The target is the organic hydroperoxide resistance transcriptional regulator, from bacteria.

Target sequence: MEHHEHDGPEPLLNLDNQLCFAVYATEHAFQRAYKPLLAELGLTYPQYLAMMVLWEGKPLTVNELGRRLGLDSGTLSPLLKRLEAAGYIRRQRGREDERRVDLALTEKGRAAQAKARNVAAAIALKTGCSLDQAQSLLSELNALRKRLLAPAG

Starting minibinder: DRRRRRIERMLYERVKDDPLARRAFEILMELLDELDEAGELSEEEYAERVLFFARVVIDSEEIERRIRRILRQ

Predicted structure:
Amino acid sequence: MEHHEHDGPEPLLNLDNQLCFAVYATEHAFQRAYKPLLAELGLTYPQYLAMMVLWEGKPLTVNELGRRLGLDSGTLSPLLKRLEAAGYIRRQRGREDERRVDLALTEKGRAAQAKARNVAAAIALKTGCSLDQAQSLLSELNALRKRLLAPAG
Amino acid sequence: DRRRRRIERMLYERVKDDPLARRAFEILMELLDELDEAGELSEEEYAERVLFFARVVIDSEEIERRIRRILRQ
């Protein structure tokens, strides 16, 4: 904690001392860094995150994707509609359970994975992190998220 | 450093016709410059970054071997 004029009466309320702001600002910095790179794929950042789950290759439903990304249906449905309209994915209702909507990659969606490797590499380089630094940050952020989402009691 | 310039030319030539890979190379060069200006670009740090690029962006074991050979000179 640095001491100077603005640090006086409420140091715990100083924005520069807030973990929540550090995470907030960092997430926005990632979105900004990704934007020009993802333009080459025609993807927004949330669409890119959805595609990363699909590229893992396992069968996937809309509900499973939402749980994986922490997105509700109101956010996820328009995103998937746009991905389908752009030709990256196909959505299909389950024959036995119409509430289940299955997701599949199209040929265009599978082909985009190679370009995504270059996007991921560019971002890794942009962070400046070594492999060890990146792994440490990931571990600590995951632990923090787990604690914040834990039930109060 | 003539070894580093040789490595960097080699990497550029492999990616110059791929817009995303070329952008990744530009970002690599920016990172190396930043580390150098901060006094943080040891031989080990340099090797880590260029070998990462060769492995992930170029995906070539041959290029990785050539980099290691050049750095030993």

Every structure and effect on binding described here was predicted by computation rather than measured.

## Step 1: L20E

Under L20E, interaction with the target was predicted to be strongly disfavoured, so the starting design remained the reference. Leu20, on binder helix 2, had nestled among target Leu37, Glu40, Lys115 and Val119. With glutamate there, the binder could not be placed reliably, probably because a negative charge suits neither a greasy pocket nor neighbouring Glu40.

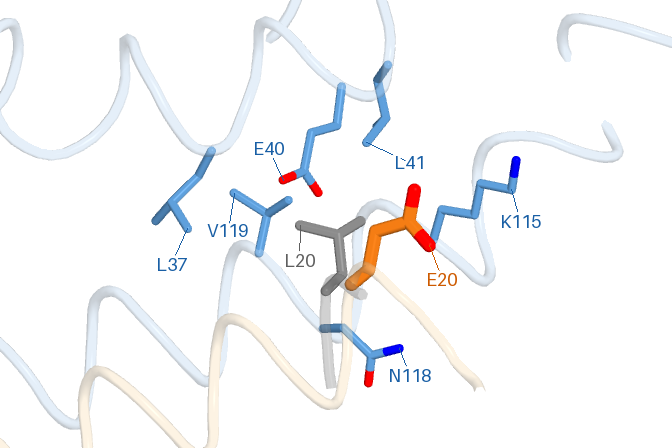
L20E, with the old side chain gray, the new one orange and target residues, including Leu37, Glu40, Lys115 and Val119, blue. The close-ups each come from a single predicted structure, whose polar contacts are dashed; some don't hold up in repeat predictions, and the text doesn't count them.

## Step 2: R23M

Built from the reference, R23M was predicted to be the stronger binder and replaced it. On helix 2, Arg23 had rested against target Leu37; methionine covered Pro36 too, plausibly a better match for this nonpolar patch. Elsewhere, binder Leu20 gained contact with target Asn118, while binder Glu48 lost its hydrogen bond to the backbone of target Leu131.

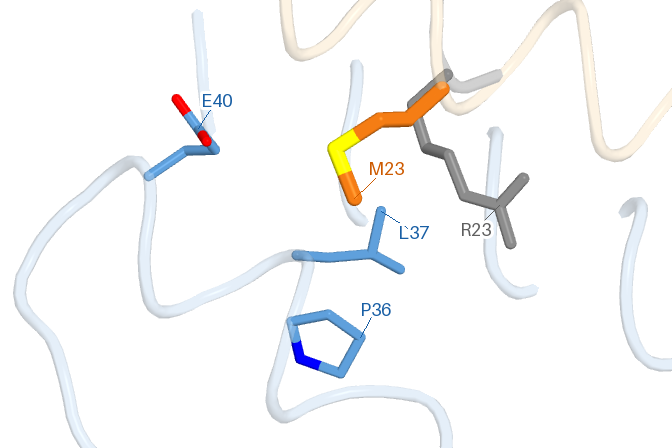
R23M beside target Pro36, Leu37 and Glu40.

## Step 3: I27E, E34R and D59Q

With I27E, E34R and D59Q, the binder was expected to bind better, and all three were carried forward. On helix 2, Glu27 gave up isoleucine's contact with target Leu125, kept Ala122 and Lys126, and formed a salt bridge with that lysine. Binder Arg34 grazed target Leu125, Lys126 and Gly128, where Glu34 had made no lasting contact.

In a binder loop, Gln59 traded aspartate's salt bridge with target Arg117 for packing, and binder Val56 lost its packing against target Ala121. The new salt bridge may have helped, but the mutations were not separated.

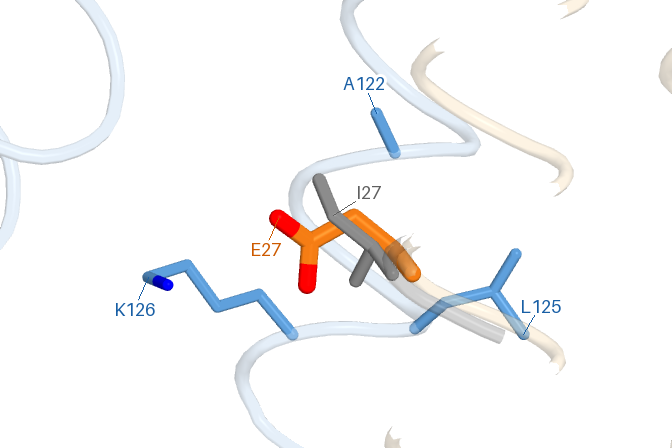
I27E with target Ala122, Leu125 and Lys126.

## Step 4: D18R, A21H and F52I

Under D18R, A21H and F52I, modelled binding was heavily disfavoured, and the set was dropped. Binder Asp18 and Ala21 had only brushed target Asn118, whereas Phe52, on helix 3, had lain against target Ala121 and Leu125. Losing that ring could have mattered, but the variant gave no dependable complex, and no single mutation could be blamed.

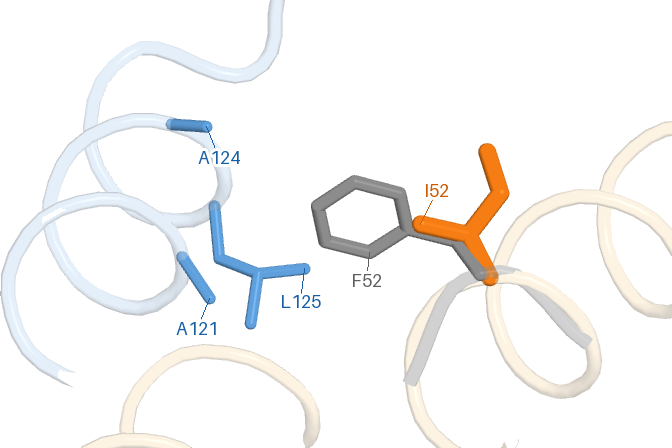
F52I with target Ala121, Ala124 and Leu125.

## Step 5: R14Q, E26R and E44A

The variant carrying R14Q, E26R and E44A was predicted to bind about as well as the reference and was not kept. These positions, one on each binder helix, made no persistent target contact before or after.

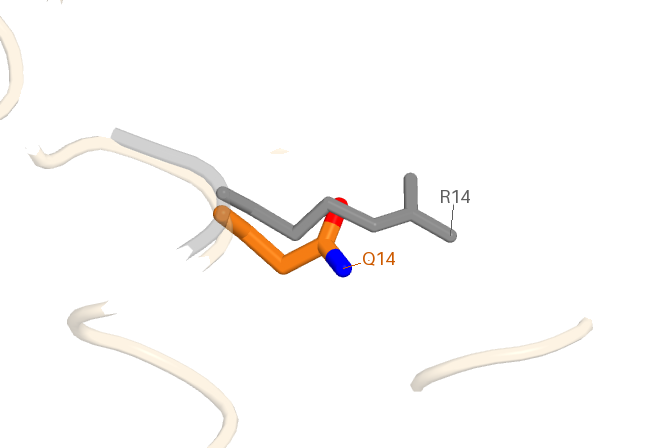
R14Q, with no target residue near enough to draw.

## Step 6: P19K and L35R

Making P19K and L35R improved predicted binding and gave a new reference. Near the start of helix 2, Pro19 had scarcely reached target Glu40; lysine packed against it and formed a salt bridge. Toward the other end, where Leu35 had no stable contact, arginine hydrogen-bonded to the backbone of target Gly128. Either polar link, or both, could explain the gain.

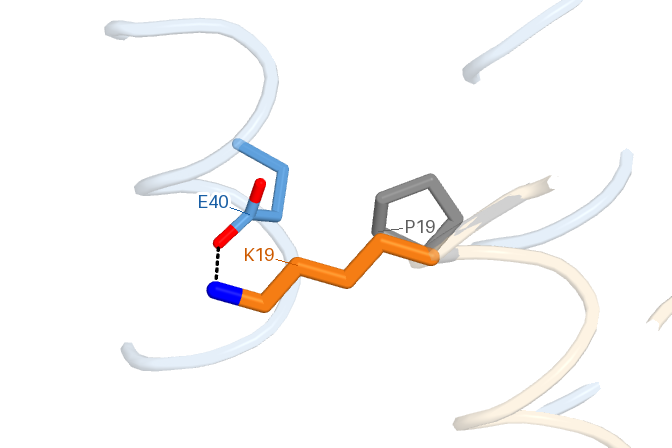
P19K beside target Glu40.

## Step 7: A24Y

Under A24Y, interaction was computed to be strongly disfavoured, and alanine stayed. Ala24, on helix 2, had sat directly against target Ala122. The variant had no trustworthy placement, suggesting that the two helices approach too closely here to admit a ring.

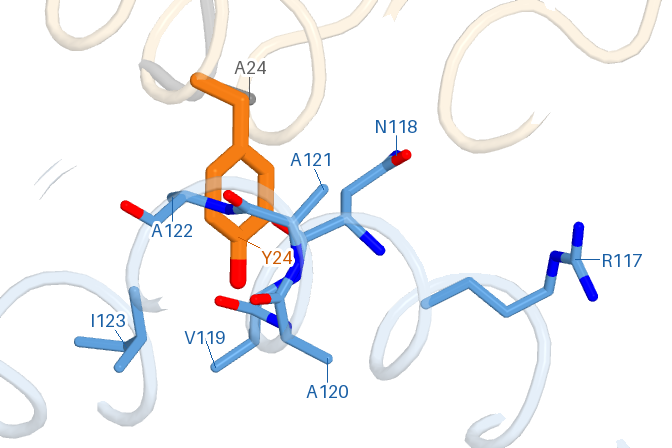
A24Y laid onto the earlier design's pose, with target Arg117 through Ile123.

## Step 8: E8L and R49Y

Built from the reference, the E8L and R49Y variant was the weaker predicted binder and was set aside. Binder position 8 had no steady target contact either way. Arg49, on helix 3, had hydrogen-bonded to the backbone of target Gly128 and Cys129, while tyrosine merely skimmed Gly128. Those lost bonds were the likelier cause.

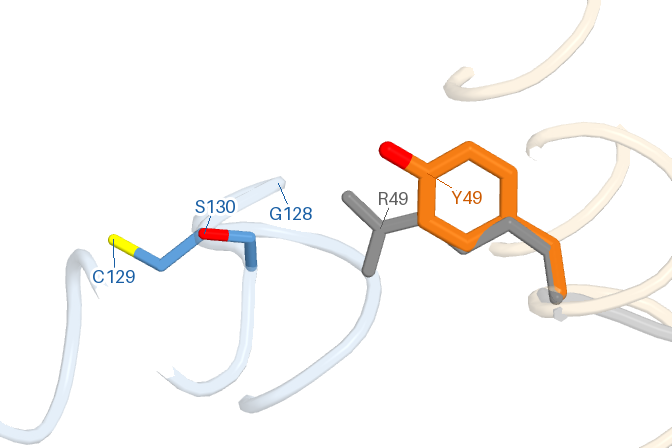
R49Y with target Gly128, Cys129 and Ser130.

## Step 9: L31F

With L31F, the binder was expected to bind far worse, so leucine remained. Leu31, on helix 2, had touched target Leu125 and Gly128; phenylalanine kept only Gly128. Binder Arg35 also lost its hydrogen bond to that glycine, although binder Phe52 picked up target Ala124. The ring probably fitted poorly and disturbed its surroundings.

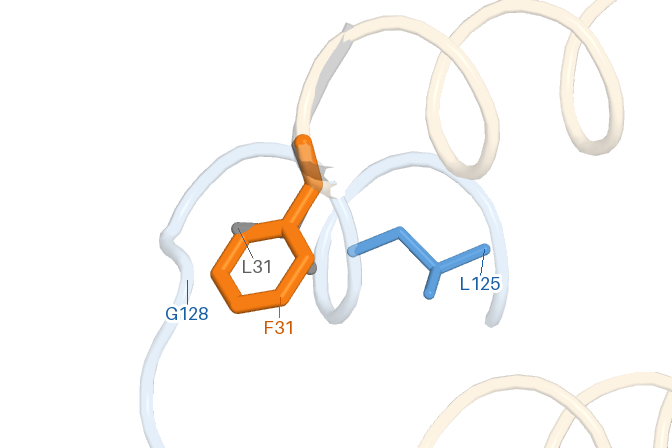
L31F beside target Leu125 and Gly128.

## Step 10: L28M

Under L28M, predicted binding was essentially unaffected, and the reference stood. Both side chains reached from helix 2 to target Leu125, so flexible, nonpolar methionine apparently did leucine's job.

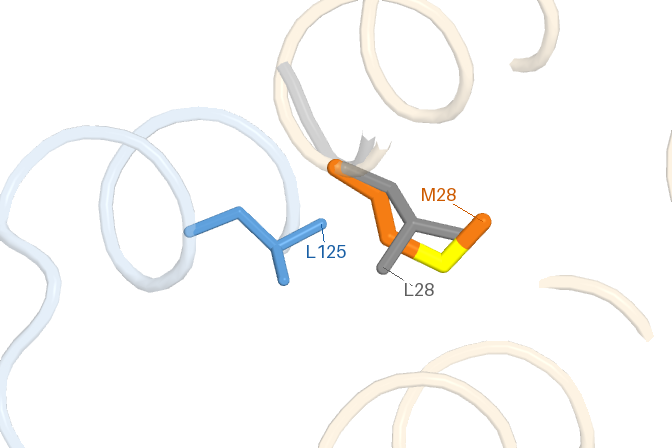
L28M with target Leu125.

## Step 11: L20S and Q59D

The L20S and Q59D variant was modelled as the weaker binder and discarded. Binder Ser20 hydrogen-bonded to target Asn118 but surrendered leucine's packing on Leu37, Glu40, Lys115 and Val119. Binder Gln59 by now only grazed target Arg117, and restoring aspartate did not restore the original salt bridge. Given L20E, the lost nonpolar packing seemed the likelier cost.

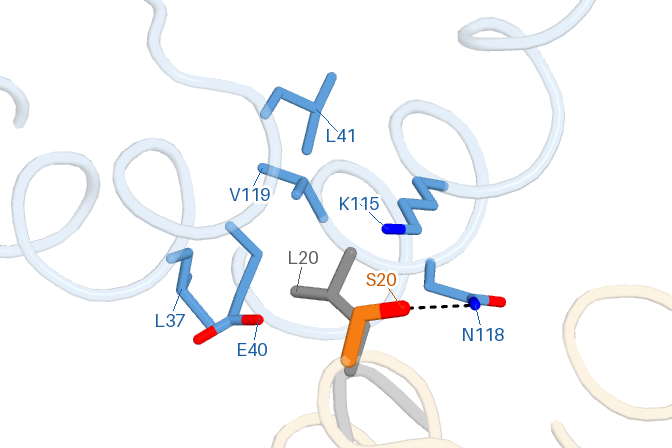
L20S among target Leu37, Glu40, Lys115, Asn118 and Val119.

## Step 12: R34N

Making R34N worsened predicted binding, so arginine stayed. Binder Arg34 had lightly touched target Lys126 and Gly128, and the shorter asparagine held neither. Such faint contacts do not readily explain the loss.

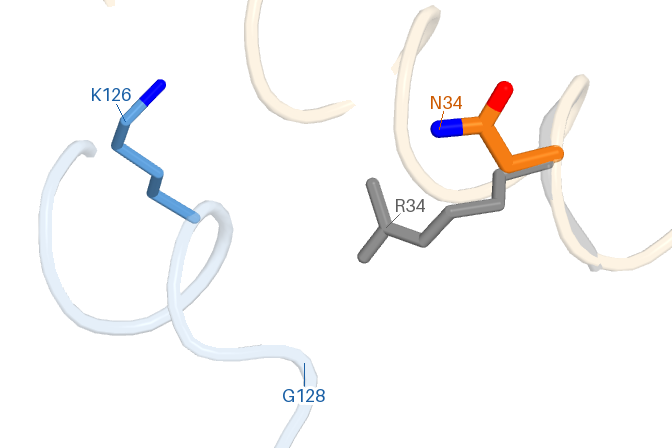
R34N near target Lys126 and Gly128.

## Step 13: D18R, E27R and L28M

Under D18R, E27R and L28M, computed binding was sharply disfavoured, and none was kept. Binder Arg27 still lay against target Ala122 and Lys126, but without the salt bridge. Binder Arg18 lost a glancing contact with target Asn118, and binder Met28 retained target Leu125. Elsewhere, binder Leu31 left Leu125, and binder Arg49 gained packing on target Gly128.

L28M alone had been neutral, so placing a positive charge beside target Lys126 was a plausible cause, though D18R could not be excluded.

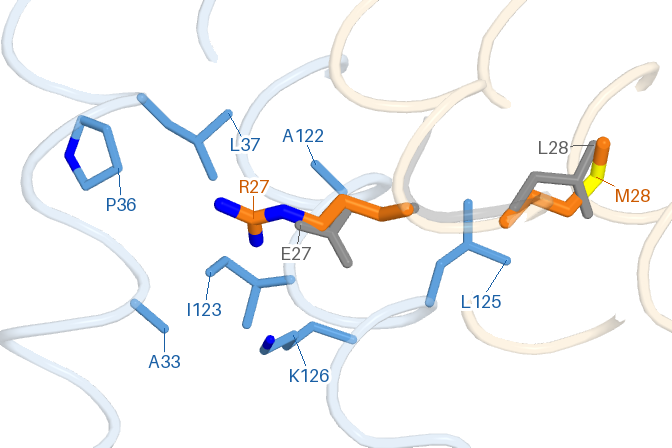
E27R and L28M with target residues including Ala122, Leu125 and Lys126.

## Step 14: V56E

Built from the reference, V56E was predicted to be neither clearly stronger nor weaker, and was not adopted. Val56, on helix 3, had brushed target Arg117 and Ala121; glutamate formed a salt bridge with Arg117. The cost of shedding water may have cancelled the attraction.

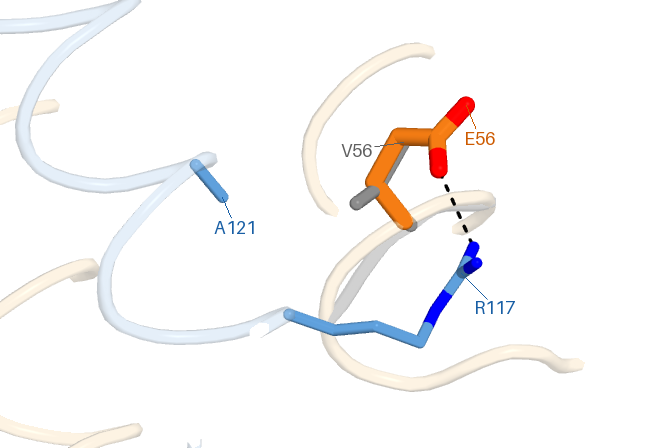
V56E with target Arg117 and Ala121.

## Step 15: R49Y

With R49Y alone, the binder was expected to bind worse, and arginine remained. Tyrosine again exchanged the backbone hydrogen bonds to target Gly128 and Cys129 for a faint touch on Gly128. The loss therefore did not require E8L, and probably reflected arginine's ability to donate several hydrogen bonds to a loop.

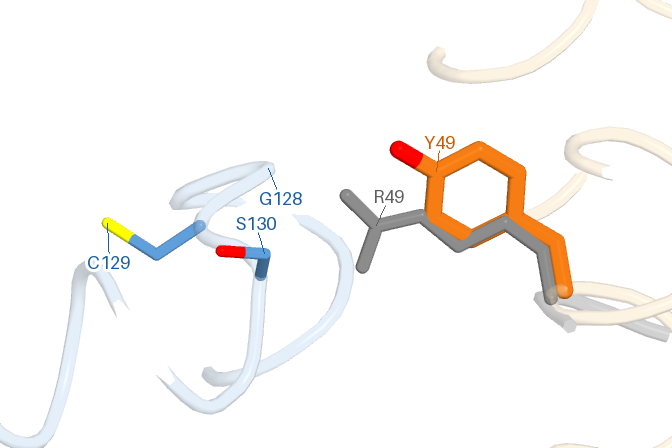
R49Y beside target Gly128, Cys129 and Ser130.

## Step 16: E27W and F52M

Under E27W and F52M, interaction was predicted to be strongly disfavoured, and both were dropped. Binder Trp27 kept target Ala122 and Lys126 and reached Leu37, but could not form the salt bridge. Binder Met52 held target Leu125 while losing Ala121. Either loss could have contributed.

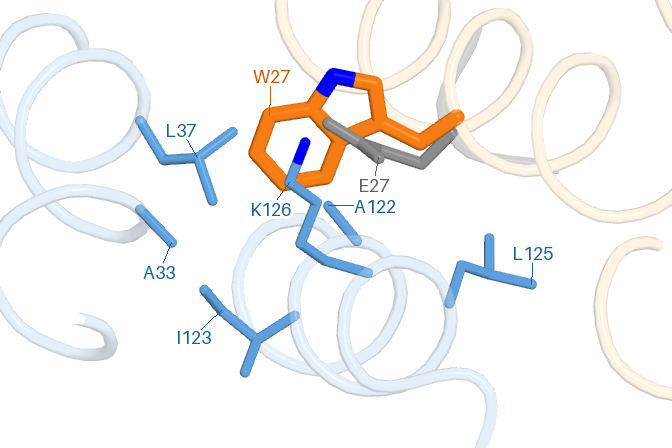
E27W with target residues including Leu37, Ala122 and Lys126.

## Step 17: E27D

The E27D variant was a far weaker predicted binder than the reference and was rejected. Binder Asp27 preserved the salt bridge to target Lys126 but no longer packed against it or Ala122. Charge alone seemed insufficient: glutamate's extra methylene probably let it pack and pair at once.

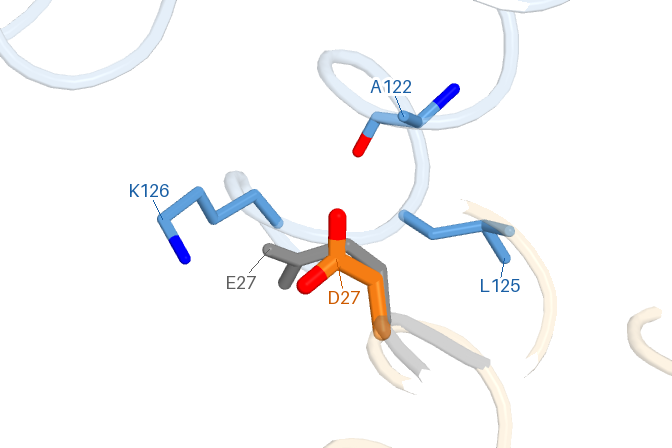
E27D with target Ala122, Leu125 and Lys126.

## What the target wants

The best design came from step 6 and was predicted to bind far better than the start, with a confidently modelled interface. It carried P19K, R23M, I27E, E34R, L35R and D59Q.

Final sequence: DRRRRRIERMLYERVKDDKLARMAFEELMELLDRRDEAGELSEEEYAERVLFFARVVIQSEEIERRIRRILRQ

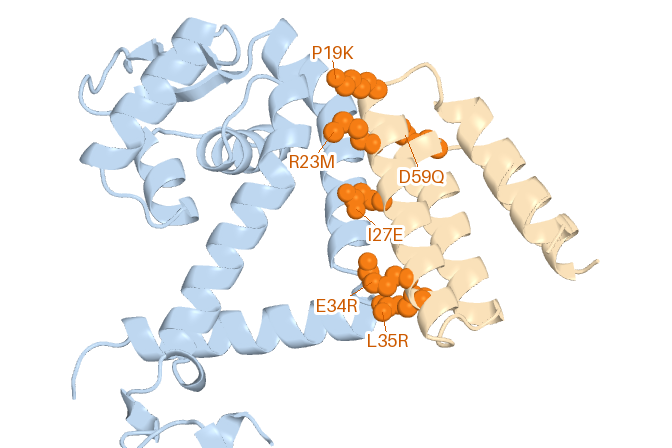
The final complex, with the target pale blue, the binder pale orange and side chains that differ from the start as orange spheres.

The predictions favoured a closely fitted nonpolar core, mostly on binder helix 2: Leu20 against target Leu37 and Val119, Met23 on target Pro36 and Leu37, and a small Ala24 facing target Ala122. Around target Leu125 sat binder Leu31, Phe52 and either leucine or methionine at position 28.

Around that core they favoured long charged side chains: binder Glu27 paired with target Lys126, and binder Arg49 bonded to the backbone of target Gly128 and Cys129. Binder Lys19 and Arg35, tested only together, reached target Glu40 and Gly128, and arginine was preferred to asparagine at binder position 34.

On the binder, the predictions argued against polar residues at 20, rings at 24, 31 or 49, and shortening Glu27 or, less certainly, reversing its charge. A new polar contact did not by itself ensure better predicted binding, especially where packing was lost to make it.